User: What is the target, and where does the binder sit on it?

Expert: It is a DNA replication protein from Erysipelotrichaceae. The site spans a strand near its C-terminus, the loop that follows, and neighbouring helices.

User: The target sequence is: MMRRDEYDILFHSLKQMRLSGMAEELERQFSDPNTDLMCGDERIIRLIRAEMELRHTKKLNRLVKKSNIRYPQASIDSTIEEPSRKLDAATIYKLAECSWIREKRNLIITGLTGAGKSWCACALGMSAMQKMYTVYYDSTEHLLQKLHACINTRELMEKMEELRNFDVLILDDSGLMNFDFDMCRNLFQLIDLREGRASTIIVSQYPVSEWFELFSSHTYADATLDRIMSTAYRLDFQGESLRRK

The starting nanobody is: EVQLVESGGGLVQAGGSLRLFCAASGFDFSKSDMAWLRQAPGKRREWVADISSGGDTDYADSVKDRFTISRDNAKNTVSLQMNSLKPEDTAIYFCARVYPVESLNTQTEVVDVIYWGQGTQVTVSS

Predicted complex (target, then binder):
């Protein structure tokens, strides 16, 4: 058992060194008589783990704040527990491993209102941030309006570069408004900048066949949809896609 | 403006043949994947066959070896040769521009339909 005066010196030294996770675990060990049953190596390992976990949590909190995520409480487990969503648990846990993010693949989530699409997208975003990927969430219409407000300015290219650099971009509520020509161009530019570099989640209550008619420019519609779809995975909560075999 | 116009449907006796045509305009046909879909009365629309921009084809098991999809990029047309027709082939047949994508719900490929035509009726009498 460490003496009280030795503990007080170590605790304050760890705080001064900005090792608050170690200091808190040291306090827990000093207060727990069962700590005398642990070998010295195990006590040291737990100090290091406590500091690593605290630093991981602080970094995660910064990522979540920057993400603008709509449902930071969303989890993979709560997504699967809703039986009306008809989600295969093995599939959702596979997505949470983030291999699709490393492969720079897109994810398309469709289904009727109330199916939990936004919750699922946010749960996947939270899982990605737990692995230290950067995520940004916005409604599609709100994002396009922000880009439109900057049109013909240097700020537009700065916002595009910022959006390009997120590992995962979640575009929610796609299909609630028609895209004028400038919105079509800006959406295409954003998707084109991210192709092969980063992953995008598209969430919509409308089937993909209705997305084409949202674009005022069929040329931009074709180019944009081709880039989204060419490397996409589908989650279709209402079974509207046609099975190819 | 995008147009997909199907033709060649009609009434045929079981064991007979029909050839469907689809004239496409308003998009870059040569870079597009195209499909034939069908919908029988009271049933869901189903995928029948598709052809990639590069000419690779695939078929539903129910029509394999009986149907042949082909494309002519110079004329912007897709065709479906249907042989040995059965009453079960009775449906409205739609030409569609599609993207094959991997569905994680079904662990199989699906086709996302971007647009389709009005369809042409095929009726196979016994």
């Amino acid at each position: 058992m460490m003496r009280r005066d030795e503990y007080d010196i170590l605790f304050h030294s760890l705080k001064q060194m900005r090792l608050s996770g170690m200091a808190e675990e040291l306090e827990r060990q000093f207060s727990d008589p069962n700590t005398d049953l642990m070998c010295g190596d195990e006590r040291i390992i737990r100090l290091i783990r406590a500091e690593m976990e605290l630093r991981h949590t602080k970094k995660l909190n910064r990522l979540v704040k920057k993400s603008n995520i709509r449902y930071p409480q969303a989890s993979i487990d709560s997504t699967i527990e809703e039986p009306s969503r008809k989600l295969d648990a093995a599939t959702i846990y596979k997505l949470a491993e983030c291999s699709w993010i490393r492969e720079k693949r897109n994810l398309i989530i469709t289904g009727l209102t109330g199916a939990g699409k936004s919750w699922c997208a946010c749960a996947l975003g939270m899982s990605a941030m737990q692995k230290m990927y950067t995520v940004y969430y916005d409604s599609t219409e709100h994002l396009l309006q922000k880009l439109h407000a900057c049109i013909n300015t240097r700020e537009l290219m700065e916002k595009m570069e910022e959006l390009r650099n997120f590992d995962v971009l979640i575009l929610d509520d796609s299909g609630l408004m028609n895209f004028d020509f400038d919105m079509c161009r800006n959406l295409f530019q954003l998707i084109d900048l991210r192709e092969g570099r980063a992953s995008t989640i598209i969430v919509s209550q409308y089937p993909v066949s209705e997305w084409f008619e949202l674009f005022s420019s069929h040329t931009y519609a074709d180019a944009t949809l081709d880039r989204i779809m060419s490397t996409a995975y589908r989650l279709d909560f209402q079974g509207e896609s046609l099975r190819r075999k | 403006e995008v147009q997909l116009v199907e033709s060649g449907g009609g009434l045929v006796q079981a064991g007979g043949s029909l050839r469907l045509f689809c004239a496409a305009s308003g998009f870059d046909f040569s870079k597009s994947d195209m499909a034939w879909l069908r919908q029988a009365p009271g049933k869901r629309r189903e995928w029948v066959a598709d052809i990639s921009s590069g000419g690779d084809t695939d078929y539903a098991d129910s029509v394999k070896d009986r149907f042949t999809i082909s494309r002519d990029n110079a004329k912007n047309t897709v065709s479906l040769q249907m042989n040995s027709l059965k009453p079960e082939d009775t449906a409205i047949y739609f030409c569609a521009r599609v993207y094959p994508v991997e569905s994680l719900n079904t662990q199989t490929e699906v086709v996302d339909v971007i647009y389709w035509g009005q369809g042409t009726q095929v009726t196979v009498s016994s």

How are its mutants judged?

Expert: Structures and outcomes are all computed, not measured, with each effect drawn from comparing predicted interfaces. Every mutant is built on and compared with the current lead, initially the starting nanobody. Numbering is sequential along each chain, with no antibody scheme.

User: Binder Leu104, in CDR3, rests against target Thr91, Leu95, Tyr233 and Leu235, with its backbone hydrogen-bonded to Thr91 and Arg234. What's the verdict on Leu104→Trp?

Expert: Unfavourable, with far weaker predicted binding. No reliable pose emerges, so new contacts are unknown. The indole is probably too bulky for this largely hydrophobic patch.

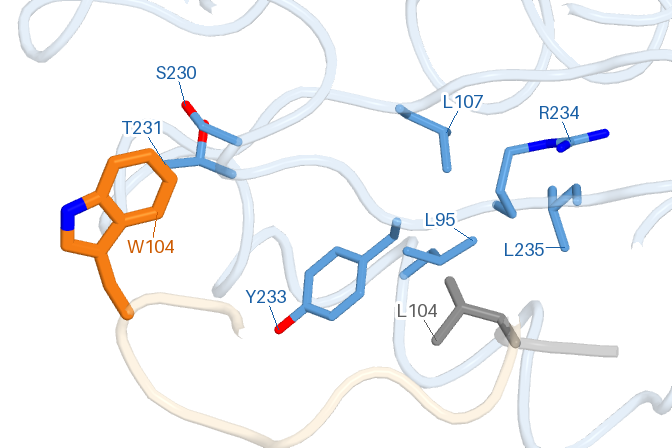
Leu104→Trp is overlaid on the earlier pose, with the old side chain gray, the new one orange, and target residues including Leu95, Tyr233 and Leu235 blue. Here and below, any dashes link polar atoms that lie close in one sampled model; the text counts only contacts that most of the models share.

User: In CDR3, Tyr99 lies against target Leu225, Asp226 and Met229, while Asn105 touches Leu235 and hydrogen-bonds to the Asp236 backbone. Is Tyr99→Asn with Asn105→His a gain or a loss?

Expert: Seemingly a large loss, with no dependable placement predicted. Removing a ring from the target helix or disturbing the bond to the strand could each be responsible.

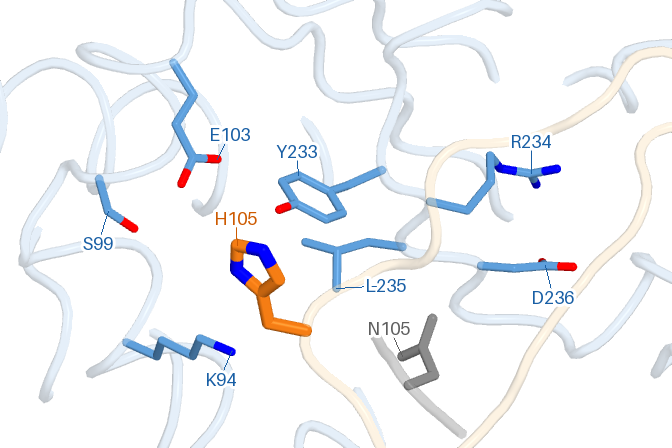
Asn105→His is overlaid on the earlier pose beside target Arg234, Leu235 and Asp236.

User: Following Tyr99→Phe alone, at that same helix contact, how does the binder compare with the current lead?

Expert: It is predicted to bind better and becomes the current lead. Phe99 keeps target Asp226 and Met229, though not Leu225. Elsewhere, binder Val2 gains a backbone hydrogen bond to His218 and Pro100 meets Arg244, while Val111 loses its packing against Leu242. The tyrosine hydroxyl has no evident bonding partner, so removing it may make the ring easier to bury.

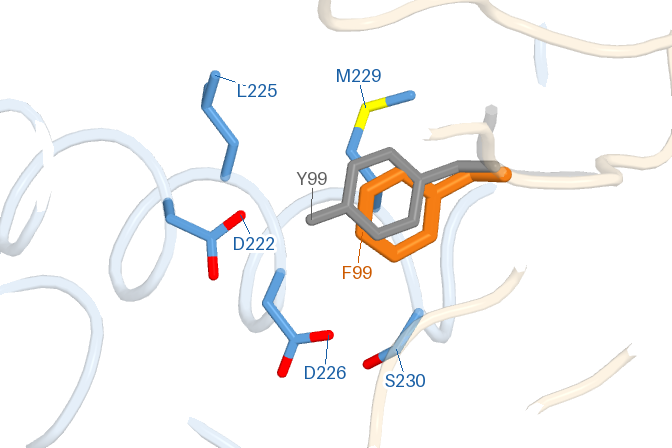
Tyr99→Phe is shown with target Leu225, Asp226 and Met229.

User: Ile114 in CDR3 leans on target Phe212. I'm worried Ile114→Leu might wreck binding. Should I be?

Expert: No, it seems to leave predicted binding about the same. Leu114 trades Phe212 for Leu225 and Met229, and binder Val2 loses its bond to His218. One hydrophobic contact plausibly compensates for another. The current lead keeps Ile114.

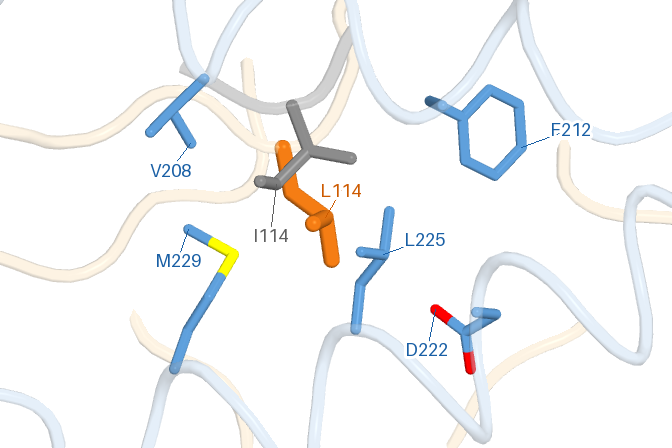
Ile114→Leu is shown among target Phe212, Leu225 and Met229.

User: Binder Phe99 touches target Asp226 and Met229, and Leu104 touches Leu95 and Tyr233 while pairing with the Arg234 backbone. State whether Phe99→Glu with Leu104→Gly is favourable or unfavourable.

Expert: Strongly unfavourable in the prediction, which finds no convincing pose. Glutamate may be repelled by Asp226, and glycine removes a hydrophobic side chain and may loosen the loop. Their effects can't be separated.

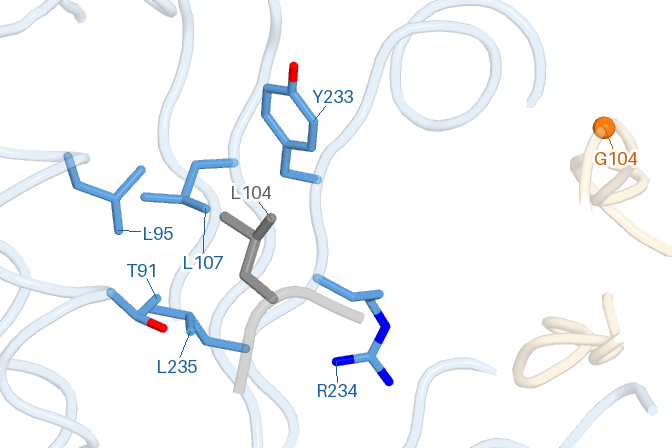
Leu104→Gly is overlaid on the earlier pose near target Leu95, Tyr233 and Leu235.

User: Asp58 in CDR2 forms a salt bridge with target Arg244. Glu102 in CDR3 touches Tyr233 and pairs with the Arg234 backbone. What's the verdict on Asp58→Tyr with Glu102→Pro?

Expert: Favourable: predicted binding improves, and both are carried forward. Tyr58 lies against Arg244 without the salt bridge, and Pro102 keeps the glutamate's contacts. Binder Val101 gains Ala232 and Tyr233, Val110 exchanges Leu242 for Arg234, and Val2 and Asp112 lose hydrogen bonds. Proline may stiffen the loop along the target strand, and an aromatic ring can suit arginine's flat cation, but neither mutation can be credited alone.

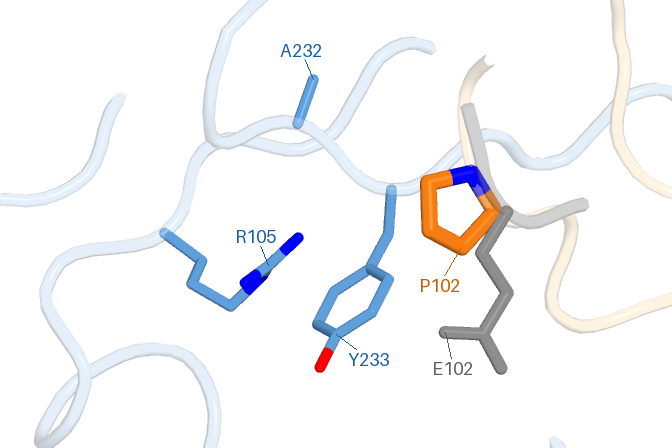
Glu102→Pro is shown beside target Ala232 and Tyr233.

User: In CDR3, Val110 contacts target Arg234 and Ser241, while Val113 only grazes Val208, Ser209 and Leu242. Following Val110→His and Val113→Asn, how does the binder compare with the current lead?

Expert: It is predicted to bind worse, so both valines stay. His110 touches Arg234 and Asp236, Asn113 makes a backbone hydrogen bond with Ser209, and binder Pro100 loses Arg244. The new bond may not repay the cost of partly burying polar side chains.

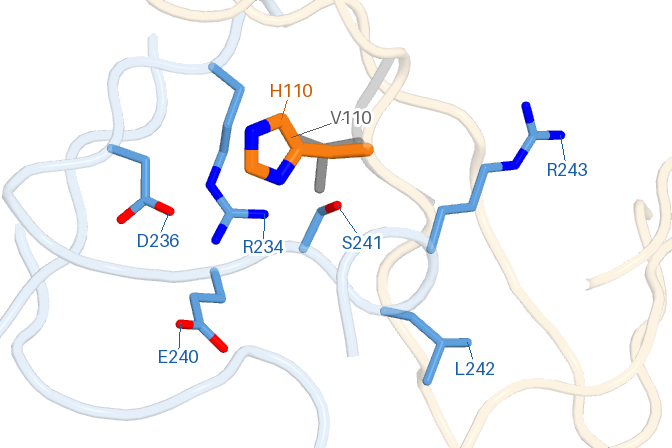
Val110→His is shown with target Arg234, Asp236 and Ser241.

User: Pro100 in CDR3 sits against target Arg244. Is Pro100→Val a gain or a loss, in your view?

Expert: Seemingly a gain in predicted binding, making this the current lead. Val100 touches the same arginine, so the contacts don't explain the improvement.

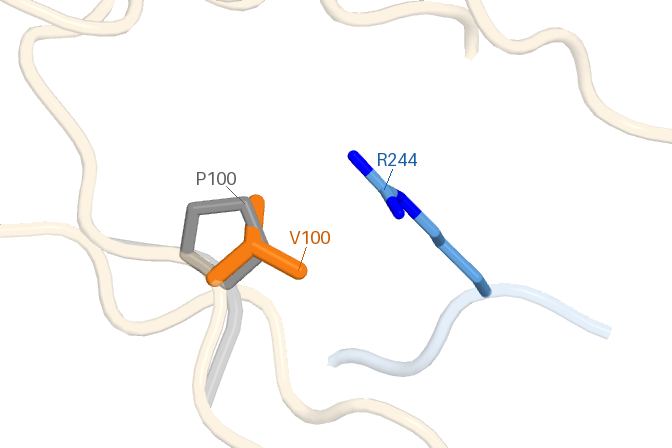
Pro100→Val is shown next to target Arg244.

User: Binder Phe99 now contacts target Leu225, Asp226 and Met229, and Val113 still only brushes Val208, Ser209 and Leu242. Should I worry that Phe99→Met with Val113→Leu might wreck binding?

Expert: No, the pair is expected to enhance it, and both join the current lead. Met99 lies along Asp226, Met229 and Ser230, and Leu113 packs against Leu242. Binder Val101 and Ile114 also gain Met229, and Val110 gains Arg243. Flexible methionine may follow the helix better, and the longer leucine may fill a gap, though their shares are unknown.

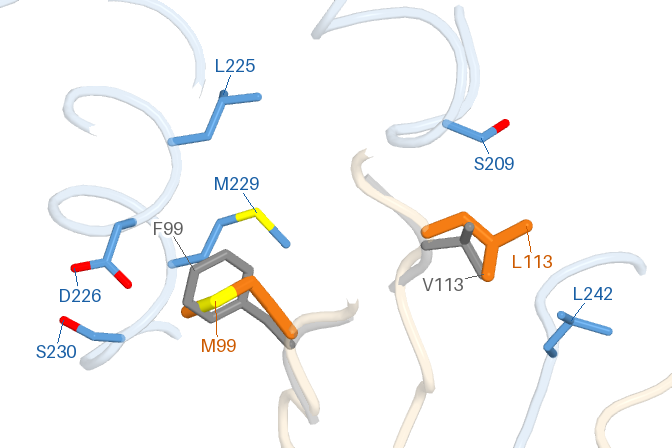
Phe99→Met and Val113→Leu are shown with target Asp226, Met229, Ser230 and Leu242.

User: Glu109 in CDR3 holds target Arg244 through packing, a salt bridge and a backbone hydrogen bond. Binder Val110 touches Arg234 and Arg243. State whether Glu109→Tyr with Val110→Trp is favourable or unfavourable.

Expert: Unfavourable, by a wide predicted margin. Tyr109 keeps only the backbone bond, while Trp110 spreads over Arg234, Asp236, Ser241 and Arg243. The added contact may fail to offset the lost salt bridge, or tryptophan may itself fit poorly.

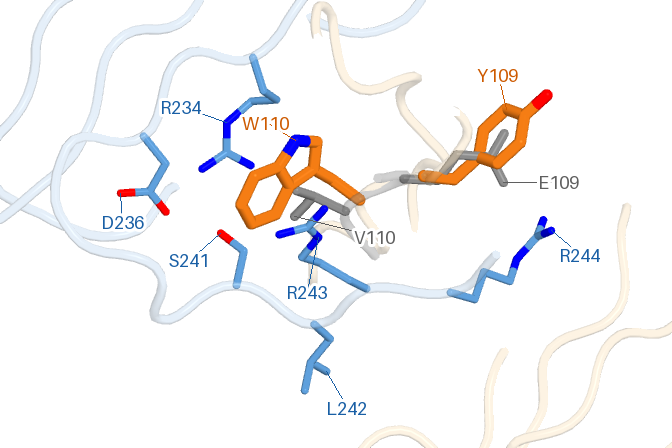
Glu109→Tyr and Val110→Trp are shown with target Arg234, Asp236, Arg243 and Arg244.

User: Starting from those same arginine contacts, how does a mutant with Glu109→Val and Val110→Ala compare with the current lead?

Expert: Its modelled binding is far worse. Val109 retains just the backbone bond to Arg244, and Ala110 scarcely reaches the target. The missing salt bridge is again a suspect, but so is the lost packing at binder position 110.

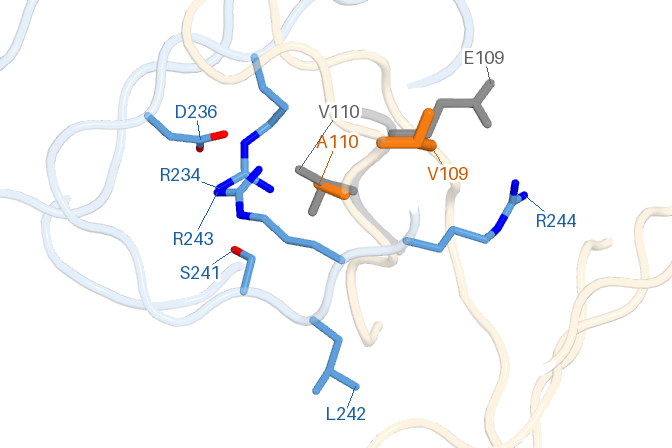
Glu109→Val and Val110→Ala are shown with target Arg234, Arg243 and Arg244.

User: Binder Tyr58 rests on target Arg244. Asp112 in CDR3 touches Val208 and Met229 and forms a salt bridge with Arg234. Is Tyr58→Asp with Asp112→Glu a gain or a loss?

Expert: A large predicted loss. Asp58 regains its salt bridge, and Glu112 keeps Arg234 and Met229 but leaves Val208. Binder Thr106 and Thr108 lose hydrogen bonds to Arg243, and Val101 loses Met229. The longer acid may displace CDR3, although removing the tyrosine could also matter.

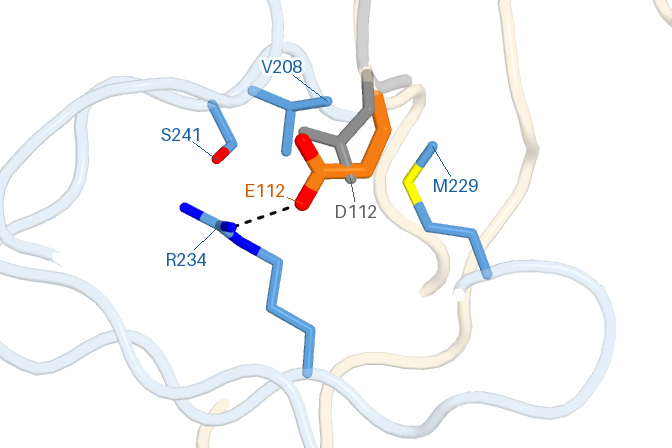
Asp112→Glu is shown among target Val208, Met229 and Arg234.

User: Following Val110→Thr alone, where the binder's valine meets target Arg234 and Arg243, how does binding compare with the current lead?

Expert: It is predicted to be far worse. Thr110 touches Ser241 and loses both arginines. Threonine has nearly valine's shape, with a hydroxyl replacing a methyl, which suggests that this position needs nonpolar surface against the arginine side chains.

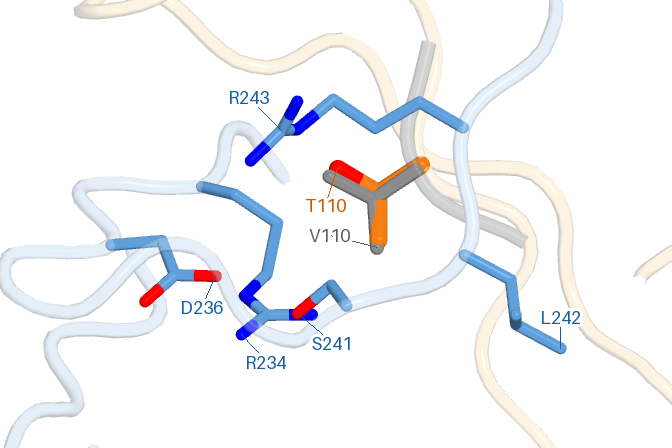
Val110→Thr is shown with target Arg234, Ser241 and Arg243.

User: Binder Met99 contacts target Asp226, Met229 and Ser230, and Leu104 still meets Leu95, Tyr233 and the Arg234 backbone. I'm worried Met99→Ser with Leu104→Ser might wreck binding. Should I be?

Expert: Yes, binding is predicted to worsen sharply, and the binder can't be placed with confidence. Small, polar serines probably can't replace the hydrophobic packing, though either mutation could dominate.

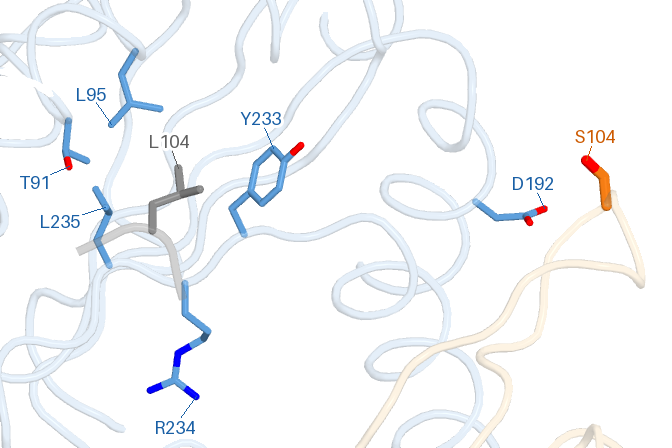
Leu104→Ser is overlaid on the earlier pose near target Leu95, Tyr233 and Leu235.

User: Which design comes out best overall?

Expert: The one carrying Asp58→Tyr, Tyr99→Met, Pro100→Val, Glu102→Pro and Val113→Leu. It is predicted to bind far better than the start, with a confidently modelled interface.

Its sequence is: EVQLVESGGGLVQAGGSLRLFCAASGFDFSKSDMAWLRQAPGKRREWVADISSGGDTYYADSVKDRFTISRDNAKNTVSLQMNSLKPEDTAIYFCARVMVVPSLNTQTEVVDLIYWGQGTQVTVSS

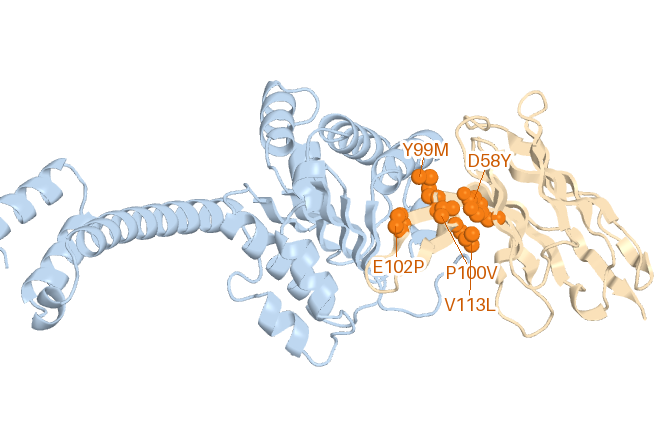
The whole final complex is shown with the target pale blue, the binder pale orange, and side chains that differ from the start as orange spheres.

User: What does this target want from a binder?

Expert: The predictions favour a CDR3 that pairs its backbone with target Arg234, Leu242 and Arg244 and presents moderately sized nonpolar side chains. On the binder, that means Met99 against the helix bearing Met229, Leu104 against Leu95 and Tyr233, Val110 against Arg234 and Arg243, and Leu113 against Leu242. Valine is preferred to proline at binder position 100. Tyr58 and Pro102 are supported only as a pair, as are Met99 and Leu113.

Complementary charges surround this packing: binder Asp50 and Glu109 meet target Arg244, Asp112 meets Arg234, and Arg97 meets Asp222 and Asp226. An extra salt bridge doesn't guarantee a gain, however.

The clearest things to avoid are tryptophan at binder position 104 and threonine at 110. With less certainty, because the mutations come in pairs, the predictions also disfavour small polar or acidic residues at 99, shrinking Leu104, removing the acid at 109 and lengthening the one at 112.